# Binder substitutions against a Streptomyces peptidase A2 domain

This site on a peptidase A2 domain-containing protein from Streptomyces poses a mixed chemical problem. Hydrophobic side chains lie among arginines, acidic residues and glycine-containing loops, so a binder has to cover nonpolar surface while accommodating polar groups that would otherwise meet water.

Target sequence, possibly one domain of the protein: MVGDRDDPSASRTSPGAARDVPLRVIERDGRTLAFVPVSIEGRGPFSFALDTGASTSVVGEEVADRVGLERTGERRSVSGIIGTGEVPVARVDRWEVGEIRLDPGEVTVIDLGPPRGSRGIQGLLGSDVLSDFGSITVDYDDGTLTLPAT

Starting minibinder, 73 residues: QNYYRGFLDDTRTGELSFVEEDEKGDFDIVNSDTGERRILSLKELIEFLKANKGRYLLSLSNPYESIIFVENQ

In silico complex, binder last:
Amino acid sequence: MVGDRDDPSASRTSPGAARDVPLRVIERDGRTLAFVPVSIEGRGPFSFALDTGASTSVVGEEVADRVGLERTGERRSVSGIIGTGEVPVARVDRWEVGEIRLDPGEVTVIDLGPPRGSRGIQGLLGSDVLSDFGSITVDYDDGTLTLPAT
Amino acid sequence: QNYYRGFLDDTRTGELSFVEEDEKGDFDIVNSDTGERRILSLKELIEFLKANKGRYLLSLSNPYESIIFVENQ
């Protein structure tokens, strides 16, 4: 049993408390893609696609440049239908999904074009990050991603 | 068979399409806003991406693997 229903105060989140992240959902004919707000190095929020099929999280090149992400010098292979490419790796020290702090880590950097508000994809939040939460709940009708506390 | 599915994003316009591979290995591409559909063979999809280098993000997965593709420069 996870979660603490007995915390009535407005205090900071306790261990075991579930946390909700707002989603924006694009849907057509039973197909969906959800977007979550991600803040990076105190900037944003940026619109990231929630992409559980992506094994590696991606930050758009314009976002990485705007927030000043340091490239590590590593390049990482990404597979493509045409072949394999390599993309830069950058370090992220401070980032959040919604108001939930993510662990520091590495992301790949890919040119995703200029930001277009909620219409563009500014990054992909993949299973490398999402698997750290164990089970996650996506409520497409309510527009909510629920992450368990660790 | 475990078919690929995902999305194709036009990074210049912000237009998003849903993509599903069918049993013939063709890719069914549906514009999320208009519902307009295209069906491309694998060869046609590759030629489309090569003709538009740096413009499209294609993200596909099946139960065994995932591909994040930006046709490089």

All structures and effects on binding are computed, judged from a model's assessment of the predicted interface rather than measured. Each mutant carries binder substitutions made on the baseline, the best design so far, and is compared with it.

## 1. Position 28

Changing aspartate 28 to proline is expected to reduce affinity greatly. In strand 3, Asp28 forms a salt bridge with target Arg31, whereas the mutant cannot be placed reliably. Proline lacks an amide hydrogen and restricts the backbone, so it probably disrupts the strand.

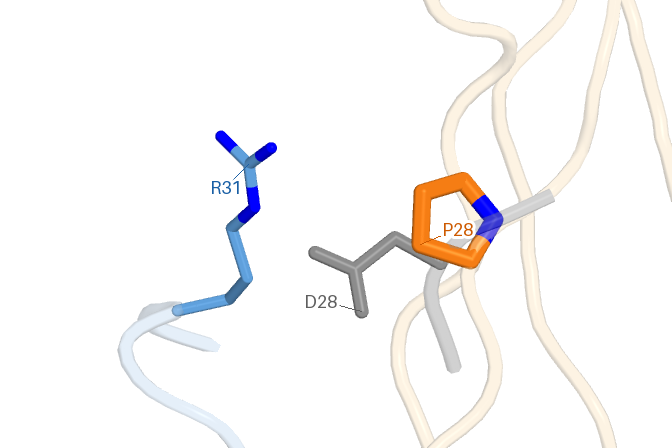
Aspartate 28 to proline beside target Arg31, with the old side chain gray, the new one orange and the target blue. In every panel, a dashed line is a polar contact in that particular model; the text follows the consensus of the predictions, so the two can differ.

## 2. Position 20

Glutamate 20 to tyrosine is expected to reduce affinity. This strand 2 residue still lies against target Arg31 but loses its salt bridge. Contacts also shift elsewhere, and binder Ser59 loses its hydrogen bond to target Asp51, so accommodating the ring may matter more than losing the charge.

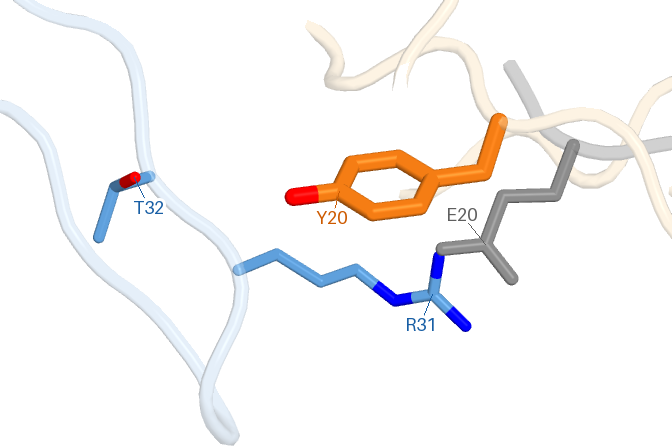
Glutamate 20 to tyrosine, with target Arg31 and Thr32.

## 3. Position 35

Reduced affinity is expected from glycine 35 to proline. Either residue in strand 4 only grazes target Arg28, but backbone hydrogen bonding to that arginine moves from binder Ser32 and Asp33 to Thr34. Proline may be reshaping the adjoining loop.

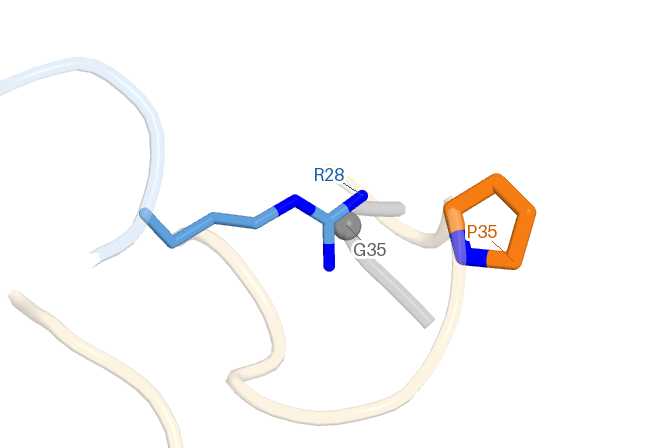
Glycine 35 to proline near target Arg28, with the old binder overlaid on the new pose.

## 4. Position 60

Leucine 60 to methionine is expected to leave affinity about the same. The flexible side chain reaches from strand 5 to target Ile81, which leucine hardly meets. That gain may be offset as binder Thr11 leaves target Leu112 and binder Ser59 loses its bond to target Asp51.

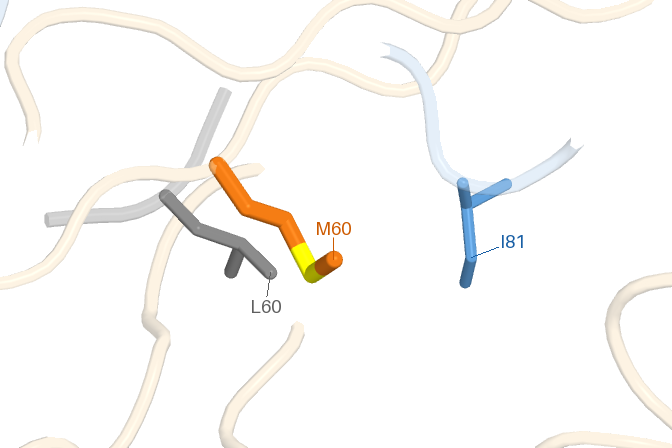
Leucine 60 to methionine, with target Ile81.

## 5. Position 20

With glutamate 20 to lysine, little change in affinity is expected. Lysine rests against target Arg31, replacing a salt bridge with neighboring positive charges. Meanwhile, binder Val30 meets target Arg28, and binder Ile67 meets target Ser79 and Ile81. Either these contacts compensate or the bridge contributes little.

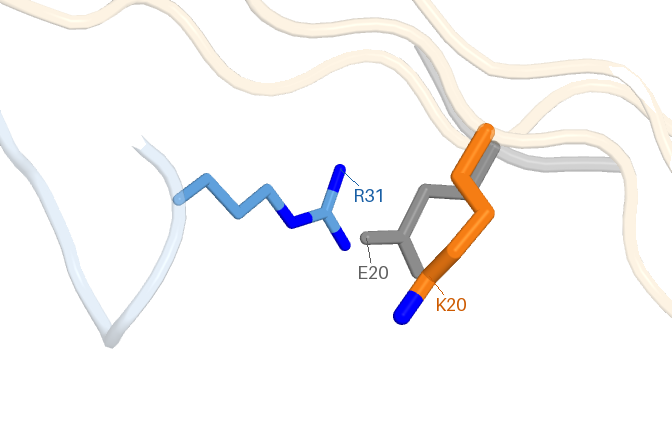
Glutamate 20 to lysine, with target Arg31.

## 6. Position 46

Isoleucine 46 to glutamate is expected to preserve affinity. From helix 1, both residues contact target Ile81 and Ile82, glutamate perhaps through its methylene groups. Binder Ser59 and Ser61 lose their respective contacts with target Asp51 and Gly53 at no evident cost.

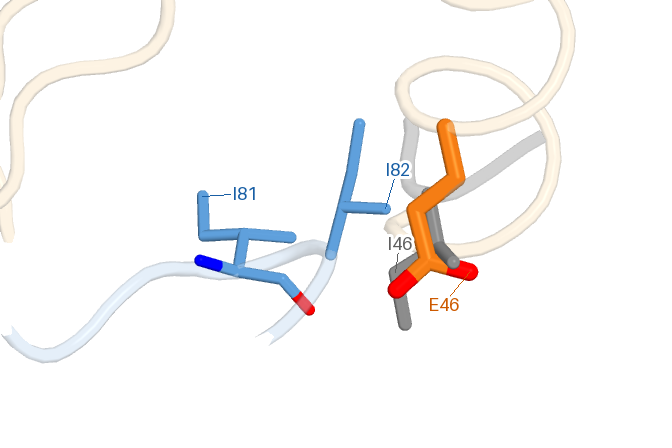
Isoleucine 46 to glutamate, with target Ile81 and Ile82.

## 7. Positions 28, 49 and 71

Together, aspartate 28 to tryptophan, leucine 49 to glutamine and glutamate 71 to valine are expected to have little effect on affinity. Target Arg31 loses its salt bridge to position 28 but also the nearby positive charge of binder Arg37, which may balance out. Helix residue Gln49 makes no lasting contact, while loop residue Val71 stays against target Ile82.

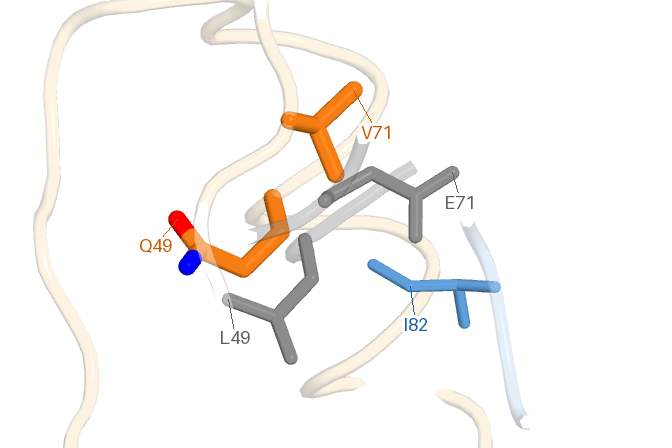
Glutamate 71 to valine and leucine 49 to glutamine, with target Ile82.

## 8. Position 68

Isoleucine 68 to valine is expected to enhance affinity. In strand 6, isoleucine skims a broad patch of the target, whereas valine settles against target Ala54 and Leu124, suggesting a better match of shape. Binder Val30 also gains contact with target Arg28. This mutant replaces the starting design as the baseline.

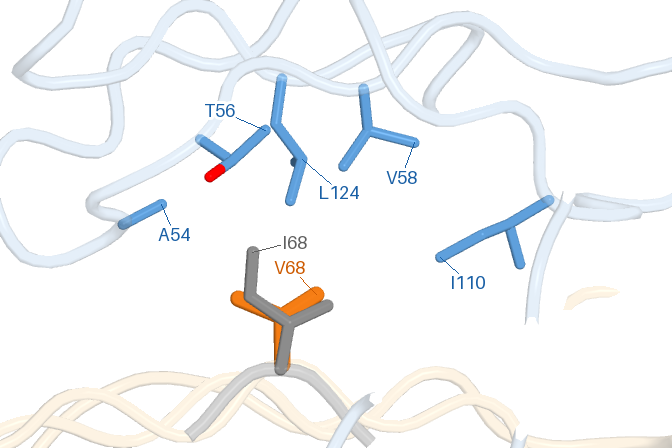
Isoleucine 68 to valine, with target Ala54, Thr56, Val58, Ile110 and Leu124.

## 9. Positions 7, 20 and 70

Combining phenylalanine 7 to threonine, glutamate 20 to lysine and valine 70 to alanine is expected to reduce affinity sharply. No dependable binding arrangement emerges. In the baseline, Phe7 in strand 1 covers target Leu33 and Ile121, Glu20 pairs with target Arg31, and loop residue Val70 meets target Ile110. Since lysine alone is tolerated in mutant 5, shrinking the hydrophobic side chains is the likelier cause, though neither is isolated.

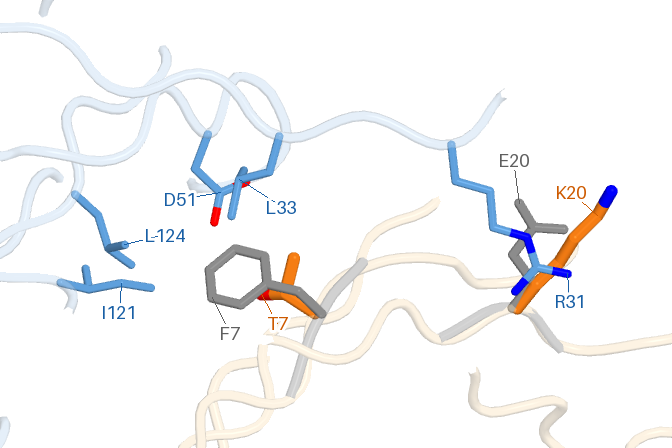
Phenylalanine 7 to threonine and glutamate 20 to lysine, overlaid on the earlier pose, with target Arg31, Leu33, Asp51, Ile121 and Leu124.

## 10. Position 71

Glutamate 71 to isoleucine is expected to reduce affinity. Despite being more hydrophobic, isoleucine gives up glutamate's contact with target Ile82. Binder Thr11 and Ser59 also disengage from target Leu112 and Asp51. A nonpolar side chain offers little unless its geometry lets it reach a partner.

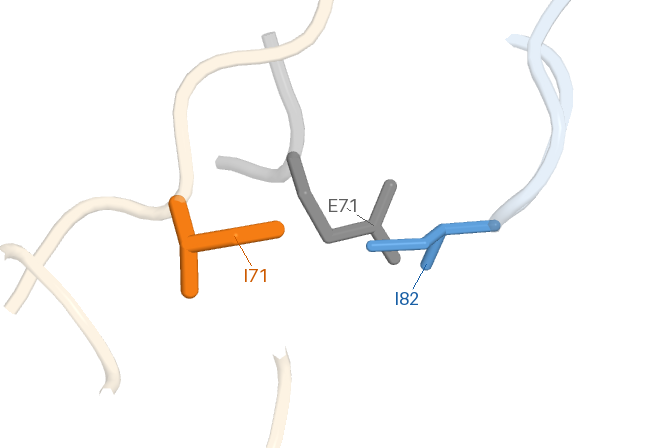
Glutamate 71 to isoleucine, with target Ile82.

## 11. Positions 11, 16 and 57

For threonine 11 to serine, leucine 16 to isoleucine and leucine 57 to arginine, a large reduction in affinity is expected. Binder Thr11 and Leu57 normally contact target Leu112, and binder Leu16 contacts target Ile26 and Leu33, but the mutant's placement is uncertain. Putting arginine's charge against a leucine is a plausible cause, although the effects cannot be separated.

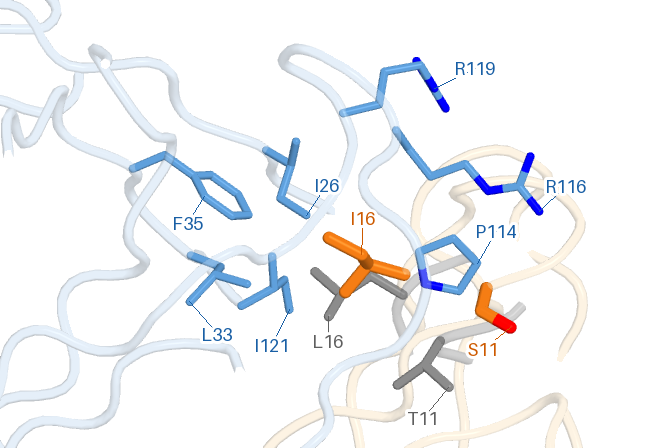
Leucine 16 to isoleucine and threonine 11 to serine, with target residues including Ile26, Leu33 and Arg116.

## 12. Position 37

Arginine 37 to tyrosine is expected to reduce affinity. Neither residue holds a stable target contact from strand 4, so the effect appears indirect. Binder Asp28 loses its salt bridge with target Arg31, and binder Val30 leaves target Arg28, perhaps because the ring disturbs its neighbors.

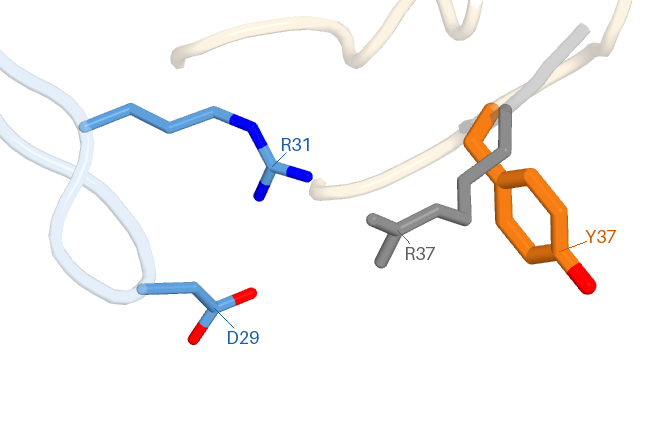
Arginine 37 to tyrosine, with target Asp29 and Arg31.

## 13. Position 14

Changing glycine 14 to glutamate is expected to reduce affinity severely. Gly14, in strand 2, lightly touches target Arg116 and Arg119. An acid might seem suited to them, yet no reliable complex is predicted. The position may need glycine's small size or unusual backbone angles.

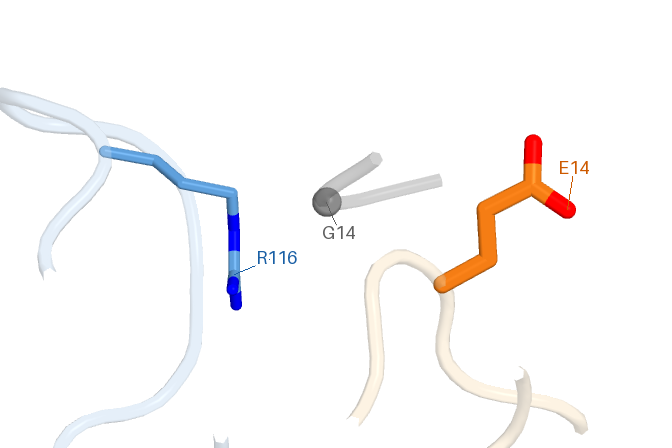
Glycine 14 to glutamate, overlaid on the earlier pose, with target Arg116.

## 14. Position 9

Aspartate 9 to tyrosine is expected to enhance affinity. In strand 1, aspartate forms a salt bridge with target Arg116 and touches target Ile121. Tyrosine gives up the bridge, lies across target Gly120 and Ile121, and hydrogen bonds to the latter's backbone. The ring and hydroxyl seem well suited to this loop. Binder Thr13 also gains a backbone hydrogen bond to target Arg116, and the mutant becomes the baseline.

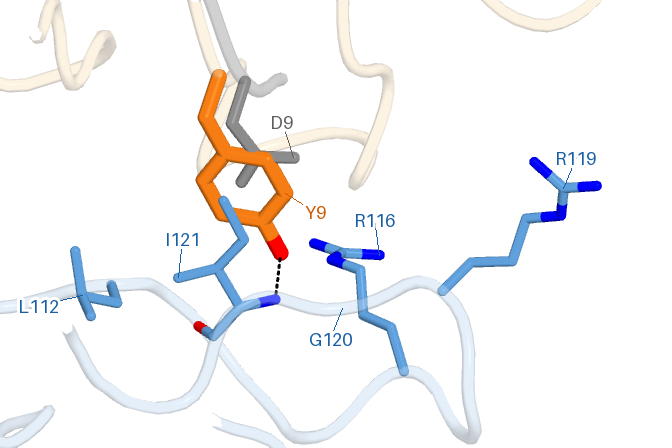
Aspartate 9 to tyrosine, with target Leu112, Arg116, Arg119, Gly120 and Ile121.

## 15. Position 68

Valine 68 to leucine is expected to leave affinity essentially unchanged. Close contact with target Ala54 gives way to glancing contacts nearby, while binder Phe69 replaces Glu71 against target Ile82. Leucine is as large as isoleucine, so size alone probably does not explain mutant 8. The baseline keeps valine.

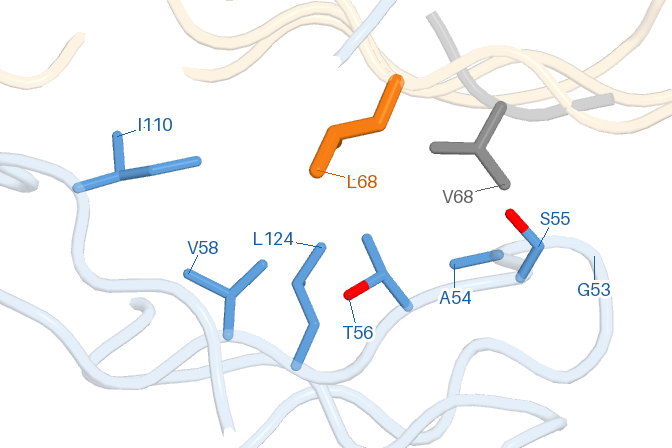
Valine 68 to leucine, with target residues including Ala54, Ile110 and Leu124.

## 16. Positions 9, 35 and 60

Tyrosine 9 to leucine, glycine 35 to tryptophan and leucine 60 to lysine are jointly expected to reduce affinity greatly. Leu9 meets target Leu112 instead of Gly120 and Ile121, Trp35 leans on target Arg28, and Lys60 only brushes target Gly53. Binder residues 11 to 13 lose their backbone hydrogen bonds to target Arg116. A looser hold on that target loop may explain the result, but no single substitution can be blamed.

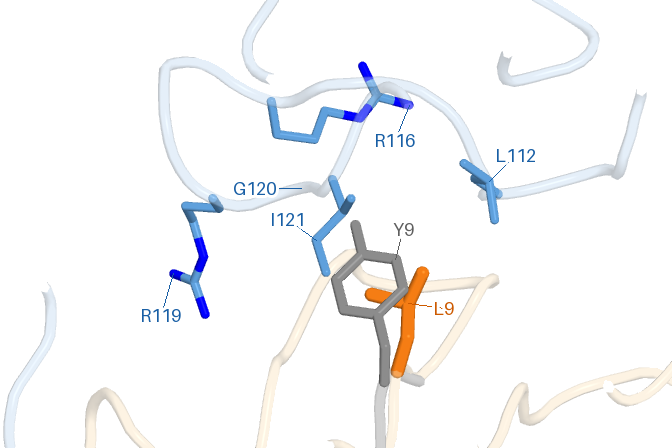
Tyrosine 9 to leucine, with target Leu112, Arg116, Arg119, Gly120 and Ile121.

## 17. Positions 16, 68 and 71

Leucine 16 to isoleucine, valine 68 to leucine and glutamate 71 to proline are together expected to enhance affinity. In strand 2, Ile16 keeps target Ile26 and Leu33 and adds Phe35 and Ile121. Leu68 trades contact with target Ala54 for a backbone-to-backbone hydrogen bond with target Ser79. Pro71 meets target Ile110, abandoning glutamate's contacts with target residues 80 to 82.

Binder Phe7, Phe69 and Val70 also gain target Leu124, Ile82 and Val87, respectively. Broader hydrophobic coverage plausibly explains the combined benefit, and all three substitutions enter the baseline.

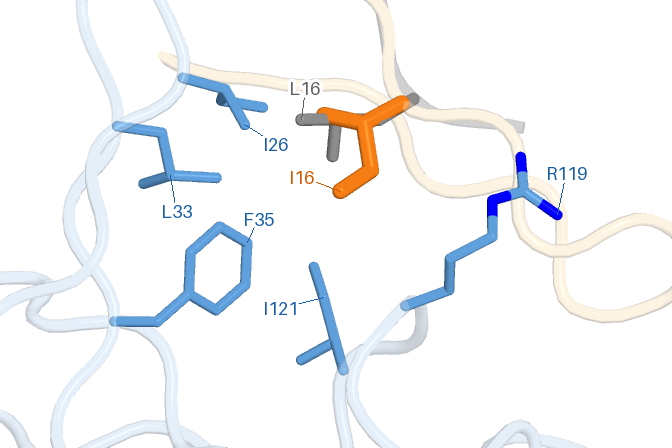
Leucine 16 to isoleucine, with target Ile26, Leu33, Phe35, Arg119 and Ile121.

## 18. Position 20

For glutamate 20 to glutamine, no appreciable change in affinity is expected. The neutral amide loses the salt bridge and scarcely reaches target Arg31. As with lysine, this suggests that the negative charge is dispensable.

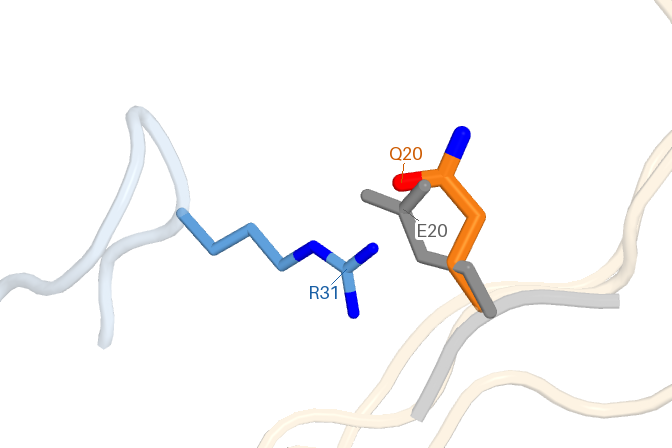
Glutamate 20 to glutamine, with target Arg31.

## 19. Position 46

Isoleucine 46 to leucine is expected to keep affinity near the baseline's. Leucine leaves target Ile82 and only grazes Ile81, while binder Lys50 also loses target Ile82. These helix contacts appear to contribute little.

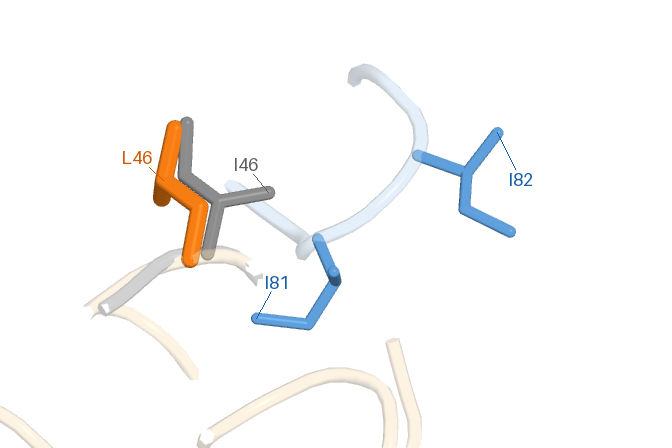
Isoleucine 46 to leucine, with target Ile81 and Ile82.

## The best design and what the target wants

Mutant 17 is the best overall, with far higher expected affinity than the starting design. It carries aspartate 9 to tyrosine, leucine 16 to isoleucine, isoleucine 68 to leucine (by way of valine) and glutamate 71 to proline.

Final sequence: QNYYRGFLYDTRTGEISFVEEDEKGDFDIVNSDTGERRILSLKELIEFLKANKGRYLLSLSNPYESILFVPNQ

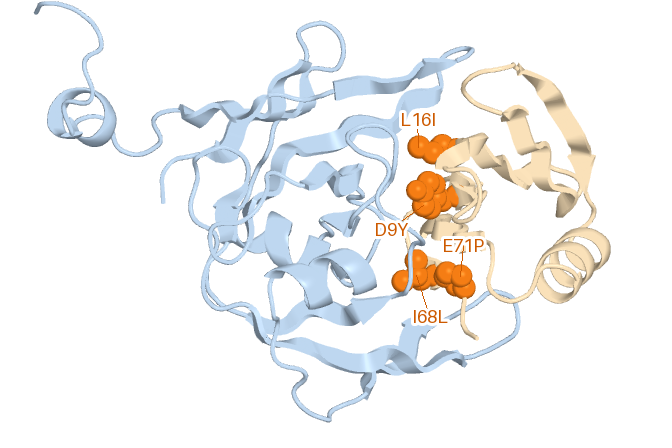
The final complex, with the target pale blue, the binder pale orange and side chains that differ from the start as orange spheres.

The predictions favor a hydrophobic binder face, with Phe7, Ile16, Phe18 and Leu57 covering target Ile26, Leu33, Phe35, Leu112, Ile121 and Leu124. Beside it, tyrosine at binder position 9 supplies both packing and a hydrogen bond. Valine or leucine suits position 68, and nonpolar binder residues 69 to 71 cover target Ile82, Val87 and Ile110. Ile16 and Pro71 are supported only in combination with Leu68.

The favored designs hold target Arg116 and Arg28 through backbone hydrogen bonds from binder residues 11 to 13 and 31 to 33, keeping glycine nearby at positions 14 and 35. Binder position 46 accepts glutamate or leucine, and position 20 accepts lysine or glutamine. The predictions argue against proline at 28 or 35, glutamate at 14, tyrosine at 20 or 37 and isoleucine at 71, and, less directly, against shrinking or charging the hydrophobic face.